Nanobody substitutions against an ABM domain-containing protein

This site on an ABM domain-containing protein from unclassified Nitrospirota posed a problem of mixed chemistry. A helix presented hydrophobic side chains next to a lysine, while the neighboring loops were largely polar and included a glutamate. A nanobody (VHH) had to accommodate both kinds of surface at once.

Target sequence: MFAGFQTFECKQGKKFEMVMLWNSAILPELAKQSGCKGGLLLVDPESNKCMGIELWDDDVAASSFDTNGSFQKLAAKLTPVVTAPPERRQLQVMAQNVTQGT

Starting nanobody: EVQLQESGGGLVQAGGSLRLSCAASGRTSSIVINGWFRQAPGKEREFVAEISRSGNNIYYADSVKGRFTISRDNAKNTVYLQMNSLKPEDTAVYYCAAIASRAAALSYWGQGTQVTVSS

Predicted complex (target, then binder):
Amino acid sequence: MFAGFQTFECKQGKKFEMVMLWNSAILPELAKQSGCKGGLLLVDPESNKCMGIELWDDDVAASSFDTNGSFQKLAAKLTPVVTAPPERRQLQVMAQNVTQGT
Amino acid sequence: EVQLQESGGGLVQAGGSLRLSCAASGRTSSIVINGWFRQAPGKEREFVAEISRSGNNIYYADSVKGRFTISRDNAKNTVYLQMNSLKPEDTAVYYCAAIASRAAALSYWGQGTQVTVSS
Repeated sequence: MFAGFQTFECKQGKKFEMVMLWNSAILPELAKQSGCKGGLLLVDPESNKCMGIELWDDDVAASSFDTNGSFQKLAAKLTPVVTAPPERRQLQVMAQNVTQGT
Repeated sequence: EVQLQESGGGLVQAGGSLRLSCAASGRTSSIVINGWFRQAPGKEREFVAEISRSGNNIYYADSVKGRFTISRDNAKNTVYLQMNSLKPEDTAVYYCAAIASRAAALSYWGQGTQVTVSS
């Protein structure tokens, strides 16, 4: 399993729009991507710092998201709510134990 | 579910004060951020203020800094907006909002309360 993550800063007063954008547009579009296993938006409630995380079956699926222009299209939707373009990295998932819906 | 209800709106003369309240009910322990927004006729809804659950991180729109104060009373599950030195341009419907952190983060909004500032 491979992870992409991006760090960014939310514009002041845009946290509510950020959450809505991720739930209504970003996460649904990630779910359509081949090999995508899920996505997360992390928001620090004590600052404007945010992180987006996506999980992929493998490094090929993760790399295809970047090279086929899909990441760039989704990142462009964030322009109204971020102070600068997100900084993105990809990393190997070496351990996990995630429980959802509890 | 989280439900939000605003109160305290009304008509006030320029230079006056109002205190808005936002009472939360339901799964209120999941709320991590509260906010106030406003929408004037023919304009987009704009940010006014936000406060973290801890009360330690507070942000204001530039247009209201020094005049408005957001606060919270966790025992009452209530967030306040103290509005001082009101101006006609503060006339709007004021909405309270919350981000609740559960299995998925959700945004919740009140129905709005009208604030009218006459000159």

All structures and outcomes were computed, with effects judged from interface scores and none measured by experiment. Numbering is sequential along each chain and follows no antibody scheme. Each candidate was made from the baseline, meaning the best design up to that point.

The first candidate carried N34D/I99L. Binder N34 in CDR1 had only grazed target F16, while I99 in CDR3 had rested against target K15, F16 and V19. The score was essentially unchanged, and neither substitution was kept. Both new residues repeated the old contacts, suggesting that leucine could fill much the same hydrophobic space as isoleucine.

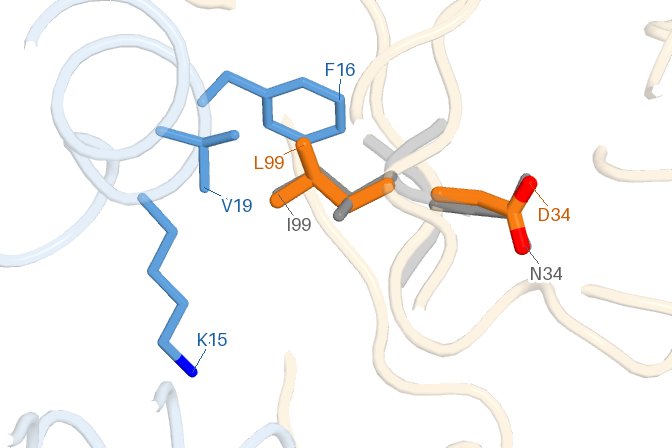
N34D/I99L is shown with old side chains in gray, new ones in orange, and target K15, F16 and V19 in blue. In every panel, a dashed line is a polar contact in that particular model; some don't hold up in repeat predictions, and the text doesn't count them.

I33G removed a CDR1 side chain that had lain against target F16 and P45. This candidate was far inferior by the score and was dropped. It could not be placed reliably on the target. Glycine probably gave up hydrophobic contact spanning the helix and a loop, and may also have loosened CDR1.

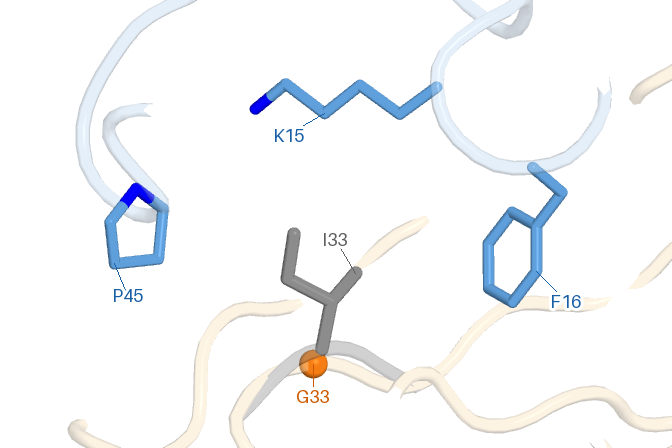
I33G is laid onto the baseline pose beside target K15, F16 and P45.

In CDR2, Y59L replaced a tyrosine that had contacted target Q12 and N48. It was expected neither to help nor to hurt, so tyrosine stayed. Leucine scarcely reached either partner, which implied that those contacts contributed little.

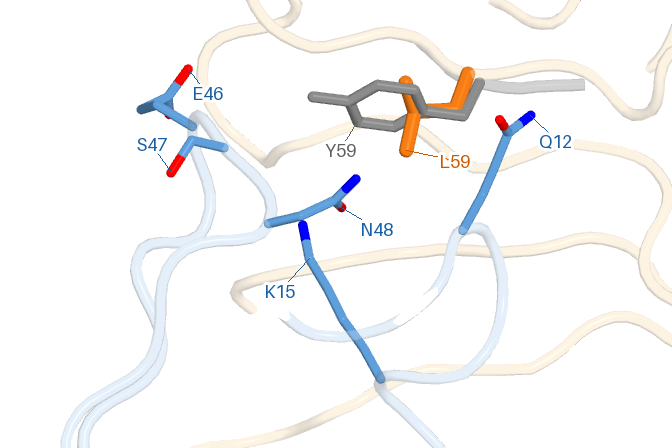
Y59L is shown with target Q12, K15, E46, S47 and N48.

I99W/S107A altered two CDR3 residues: the isoleucine against target K15, F16 and V19, and a serine that had brushed target F16 and V19. The pair was expected to hurt and was set aside. No dependable pose emerged. Tryptophan may have been too bulky for the space beside the helix, though its effect was not separated from that of alanine.

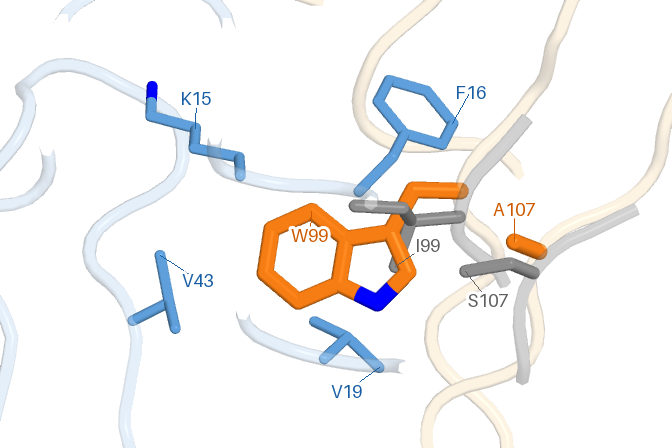
I99W/S107A appears with target K15, F16, V19 and V43.

A105N changed a CDR3 alanine whose backbone had formed a hydrogen bond with target N23. It scored level with the baseline and was not adopted. Asparagine made no consistent target contact, so the backbone bond appeared dispensable.

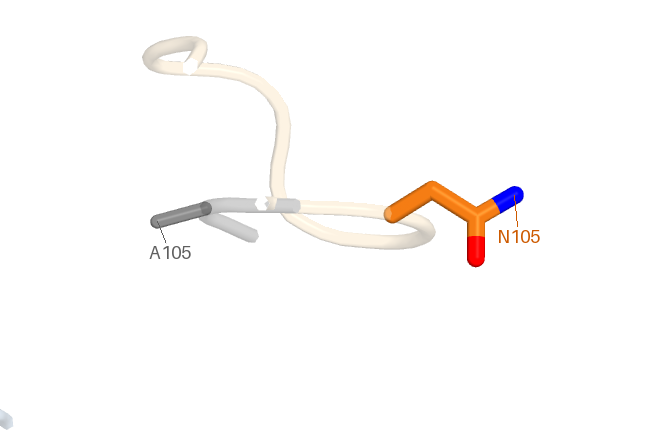
A105N is shown with the old binder laid onto the new pose and no target residue near enough to draw.

E50W/I99M replaced the CDR2 glutamate that had formed a salt bridge with target K15, along with the isoleucine against target K15, F16 and V19. By the score the candidate was far inferior, and it was discarded. Its position on the target was uncertain. Exchanging a charge for a large ring could have disrupted the fit, as could the more flexible methionine.

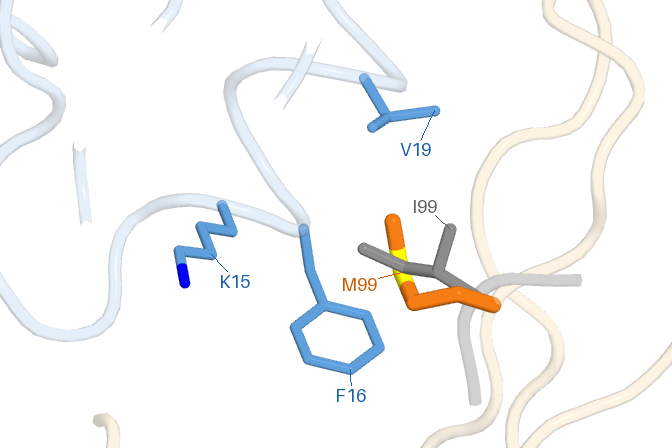
I99M from E50W/I99M is laid onto the baseline pose with target K15, F16 and V19.

S107T added a methyl group to the CDR3 serine at the edge of target F16 and V19. The score hardly moved, and the baseline stood. Threonine met target M20, while binder framework residue W109 lost its contact with target F16, so the gain and loss may have offset each other.

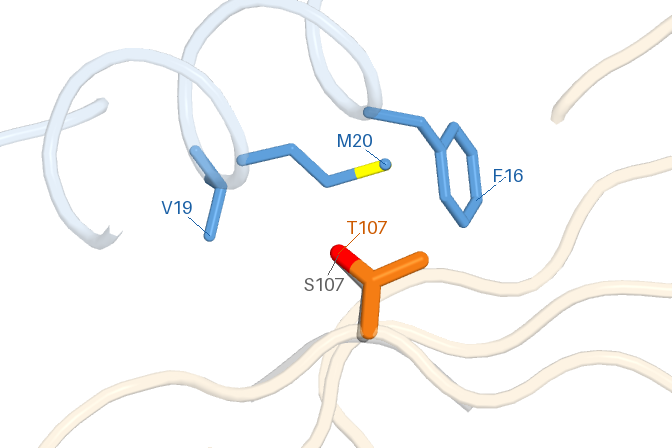
S107T is shown beside target F16, V19 and M20.

S52V replaced a CDR2 serine that had been hydrogen bonded to target E46. The predicted effect was neutral, and serine was retained. Valine settled against target P45 as binder I33 lost that same contact, apparently redistributing the packing without adding to it.

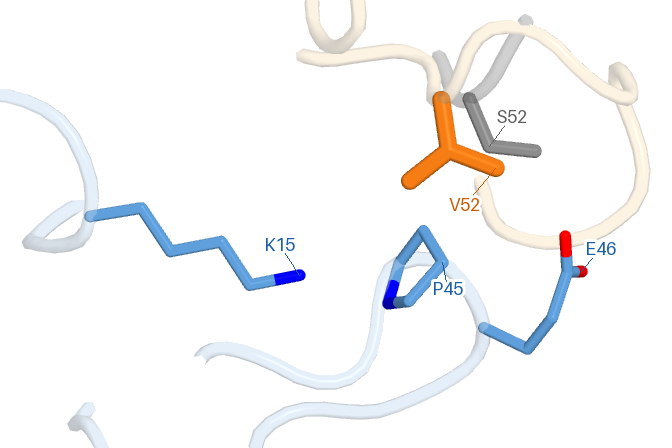
S52V appears with target K15, P45 and E46.

N57Y/R102L changed a CDR2 asparagine that had rested on target E46 and a CDR3 arginine with no lasting target contact. The candidate was superior by the score and became the baseline. Binder Y57 lay against target K15, E46 and S47 and hydrogen bonded to target N48, while binder L102 found no steady partner. Binder Y59 gained contact with target G13, and the salt bridge from binder E50 to target K15 was lost. The tyrosine's broad reach across the loop offered a plausible explanation, but this pair alone could not assign the credit.

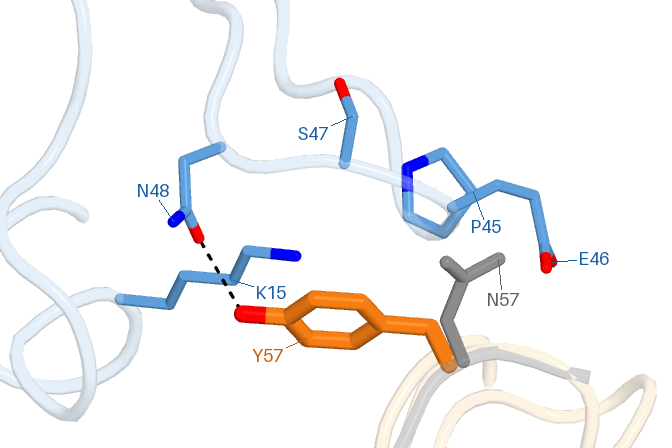
N57Y is shown among target K15, P45, E46, S47 and N48.

S54H/L106H put histidines in place of a CDR2 serine hydrogen bonded to target E46 and a CDR3 leucine against target V19 and N23. It was comparable to the baseline by the score and was not kept. Binder H54 only skimmed target E46, binder H106 only skimmed target N23, and binder W109 lost contact with target F16. These thinner contacts did not explain the unchanged score.

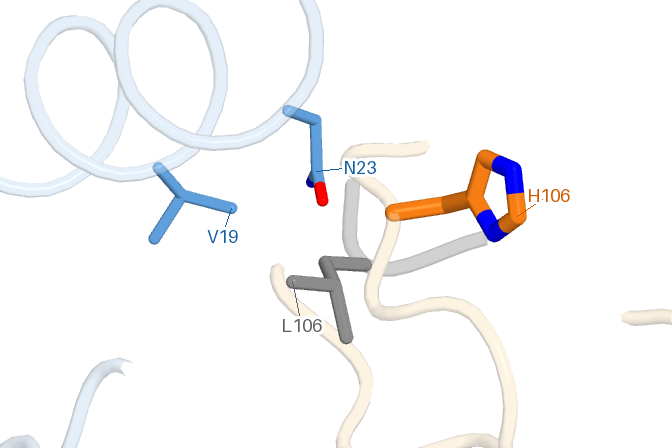
L106H is shown with target V19 and N23.

Y57R exchanged the tyrosine that had engaged target K15, E46, S47 and N48. The substitution was expected to hurt, so tyrosine remained. Arginine kept only the contact with target E46. This loop seemed better served by a ring bearing a hydroxyl than by a flexible side chain of complementary charge.

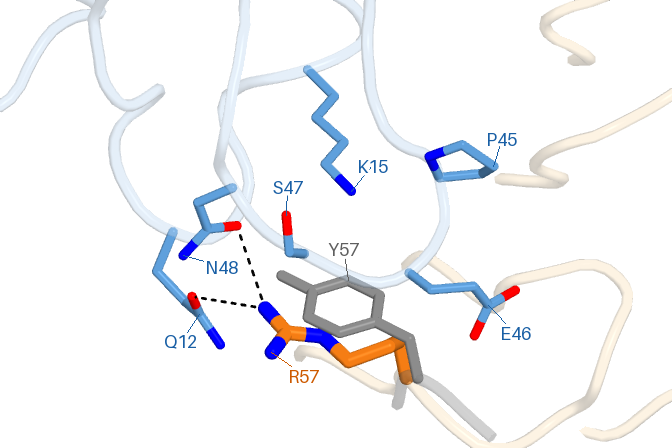
Y57R appears with target Q12, K15, P45, E46, S47 and N48.

A105K replaced the CDR3 alanine, which in this baseline had no persistent target contact. The result was superior by the score, and lysine was carried forward. It only brushed target N23, while binder I33 lost contact with target K15 and binder W109 with target F16. The contacts did not account for the improvement.

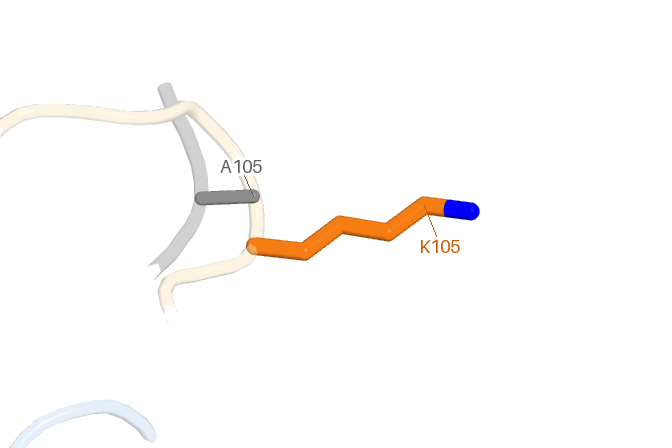
A105K is shown with no target residue close enough to draw.

S107V changed the CDR3 serine, which by then rested against target M20. It was expected to help and joined the baseline. Valine contacted target F16, V19 and M20 together. Threonine has a similar shape and had been neutral in an earlier baseline, so this patch probably preferred a compact side chain that was wholly nonpolar.

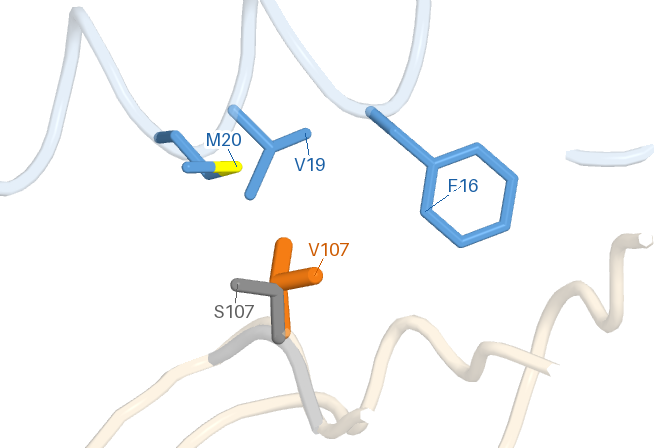
S107V is shown beside target F16, V19 and M20.

V107M lengthened the side chain that had met target F16, V19 and M20. It was expected to hurt greatly, and valine stayed. Methionine reached the same residues, but binder I99 lost target K15 and binder L106 lost target N23, while binder E50 gained target G13. The longer chain may have pushed neighboring parts of CDR3 out of place.

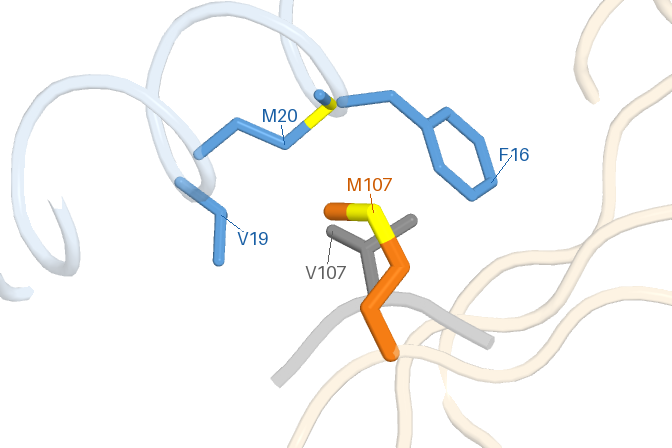
V107M is shown beside target F16, V19 and M20.

Y59L was tried again, with the CDR2 tyrosine now lying against target Q12 and G13. The score showed no real difference, and the baseline was unchanged. Leucine kept target Q12, and binder E50 regained its salt bridge with target K15. Binder Y57 lost target K15 and binder V107 lost target F16, in what appeared to be an even trade.

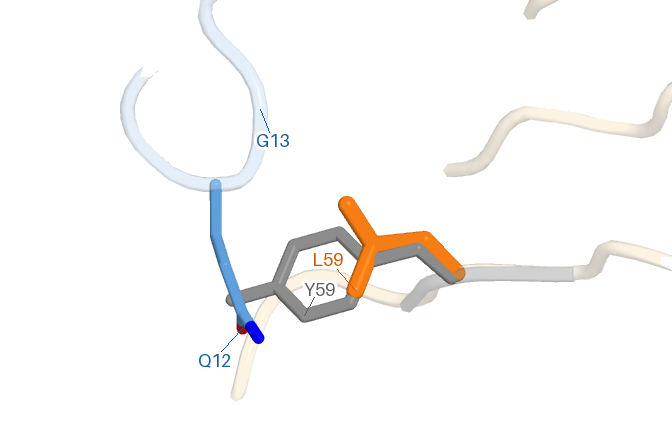
Y59L appears with target Q12 and G13.

Y57F/L106F removed the hydroxyl from the CDR2 tyrosine that had contacted target K15, E46 and S47 and bonded to target N48. It also enlarged the CDR3 leucine against target V19 and N23. The candidate was inferior by the score and was dropped. Binder F57 retained only target E46 and S47, and binder F106 only target V19. Binder I99 lost target V19 and binder V107 lost target F16, although the salt bridge from binder E50 returned. The missing hydrogen bond, crowding at the helix, or both could have been responsible.

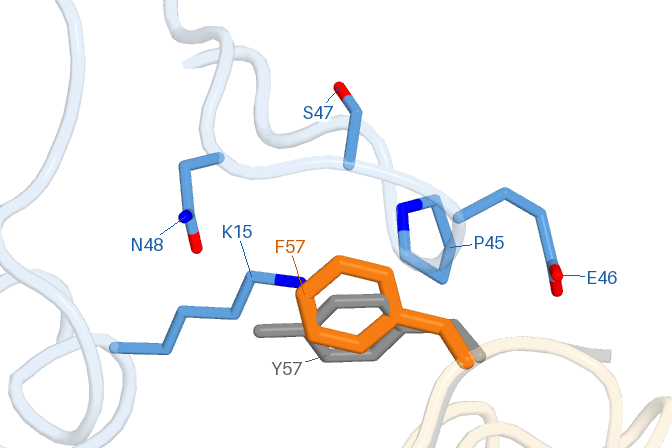
Y57F is shown among target K15, P45, E46, S47 and N48.

Y59L/A104P replaced the tyrosine against target Q12 and G13 and a CDR3 alanine that had grazed target N23. The pair was on a par with the baseline and was not adopted. Proline made the same marginal contact, and the other shifts matched those seen with Y59L alone, suggesting that CDR3 tolerated a more rigid residue there.

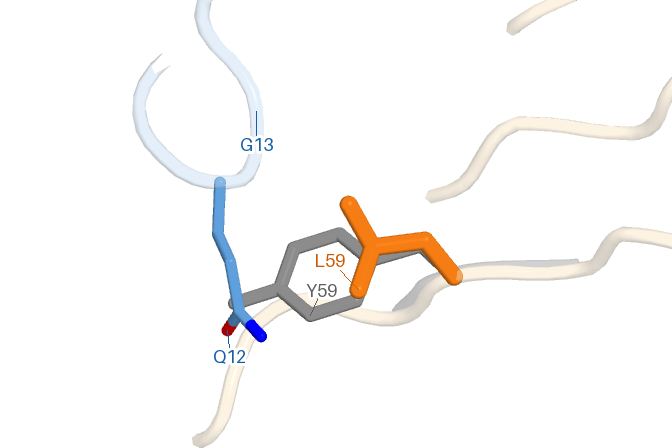
Y59L from Y59L/A104P appears with target Q12 and G13.

The best design overall carried N57Y/R102L/A105K/S107V. It was far superior to the starting nanobody by the score, and its interface was predicted with confidence.

Final nanobody: EVQLQESGGGLVQAGGSLRLSCAASGRTSSIVINGWFRQAPGKEREFVAEISRSGNYIYYADSVKGRFTISRDNAKNTVYLQMNSLKPEDTAVYYCAAIASLAAKLVYWGQGTQVTVSS

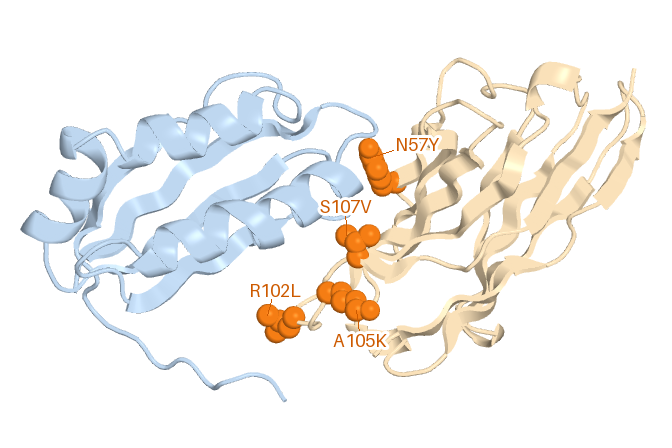
The whole final complex is shown with the target in pale blue, the binder in pale orange, and the N57Y/R102L/A105K/S107V side chains as orange spheres.

The predictions favored a closely fitted hydrophobic surface over target F16, V19 and M20, supplied by binder I33, F37, A97, I99, L106, V107 and W109. Size appeared to matter as well as hydrophobicity. Binder position 107 did best with valine, position 99 accepted isoleucine or leucine, and position 33 needed more than glycine. Methionine at 107 and glycine at 33 were the clearest choices to avoid. Large rings at binder positions 50, 99 and 106 were also suspect, though each was tested only alongside another substitution.

At the polar loops, the predictions favored tyrosine at binder position 57, with its ring against target K15, E46 and S47 and a hydrogen bond to target N48. Arginine was a poorer substitute. Binder S52 and S54 bonded to target E46, and binder Y59 covered target Q12 and G13, but all three tolerated the replacements tried. Lysine was preferred at binder position 105 for reasons the contacts left open. Overall, the models favored moderately sized nonpolar side chains at the CDR positions facing the helix, and an aromatic side chain able to hydrogen bond at the adjoining loop.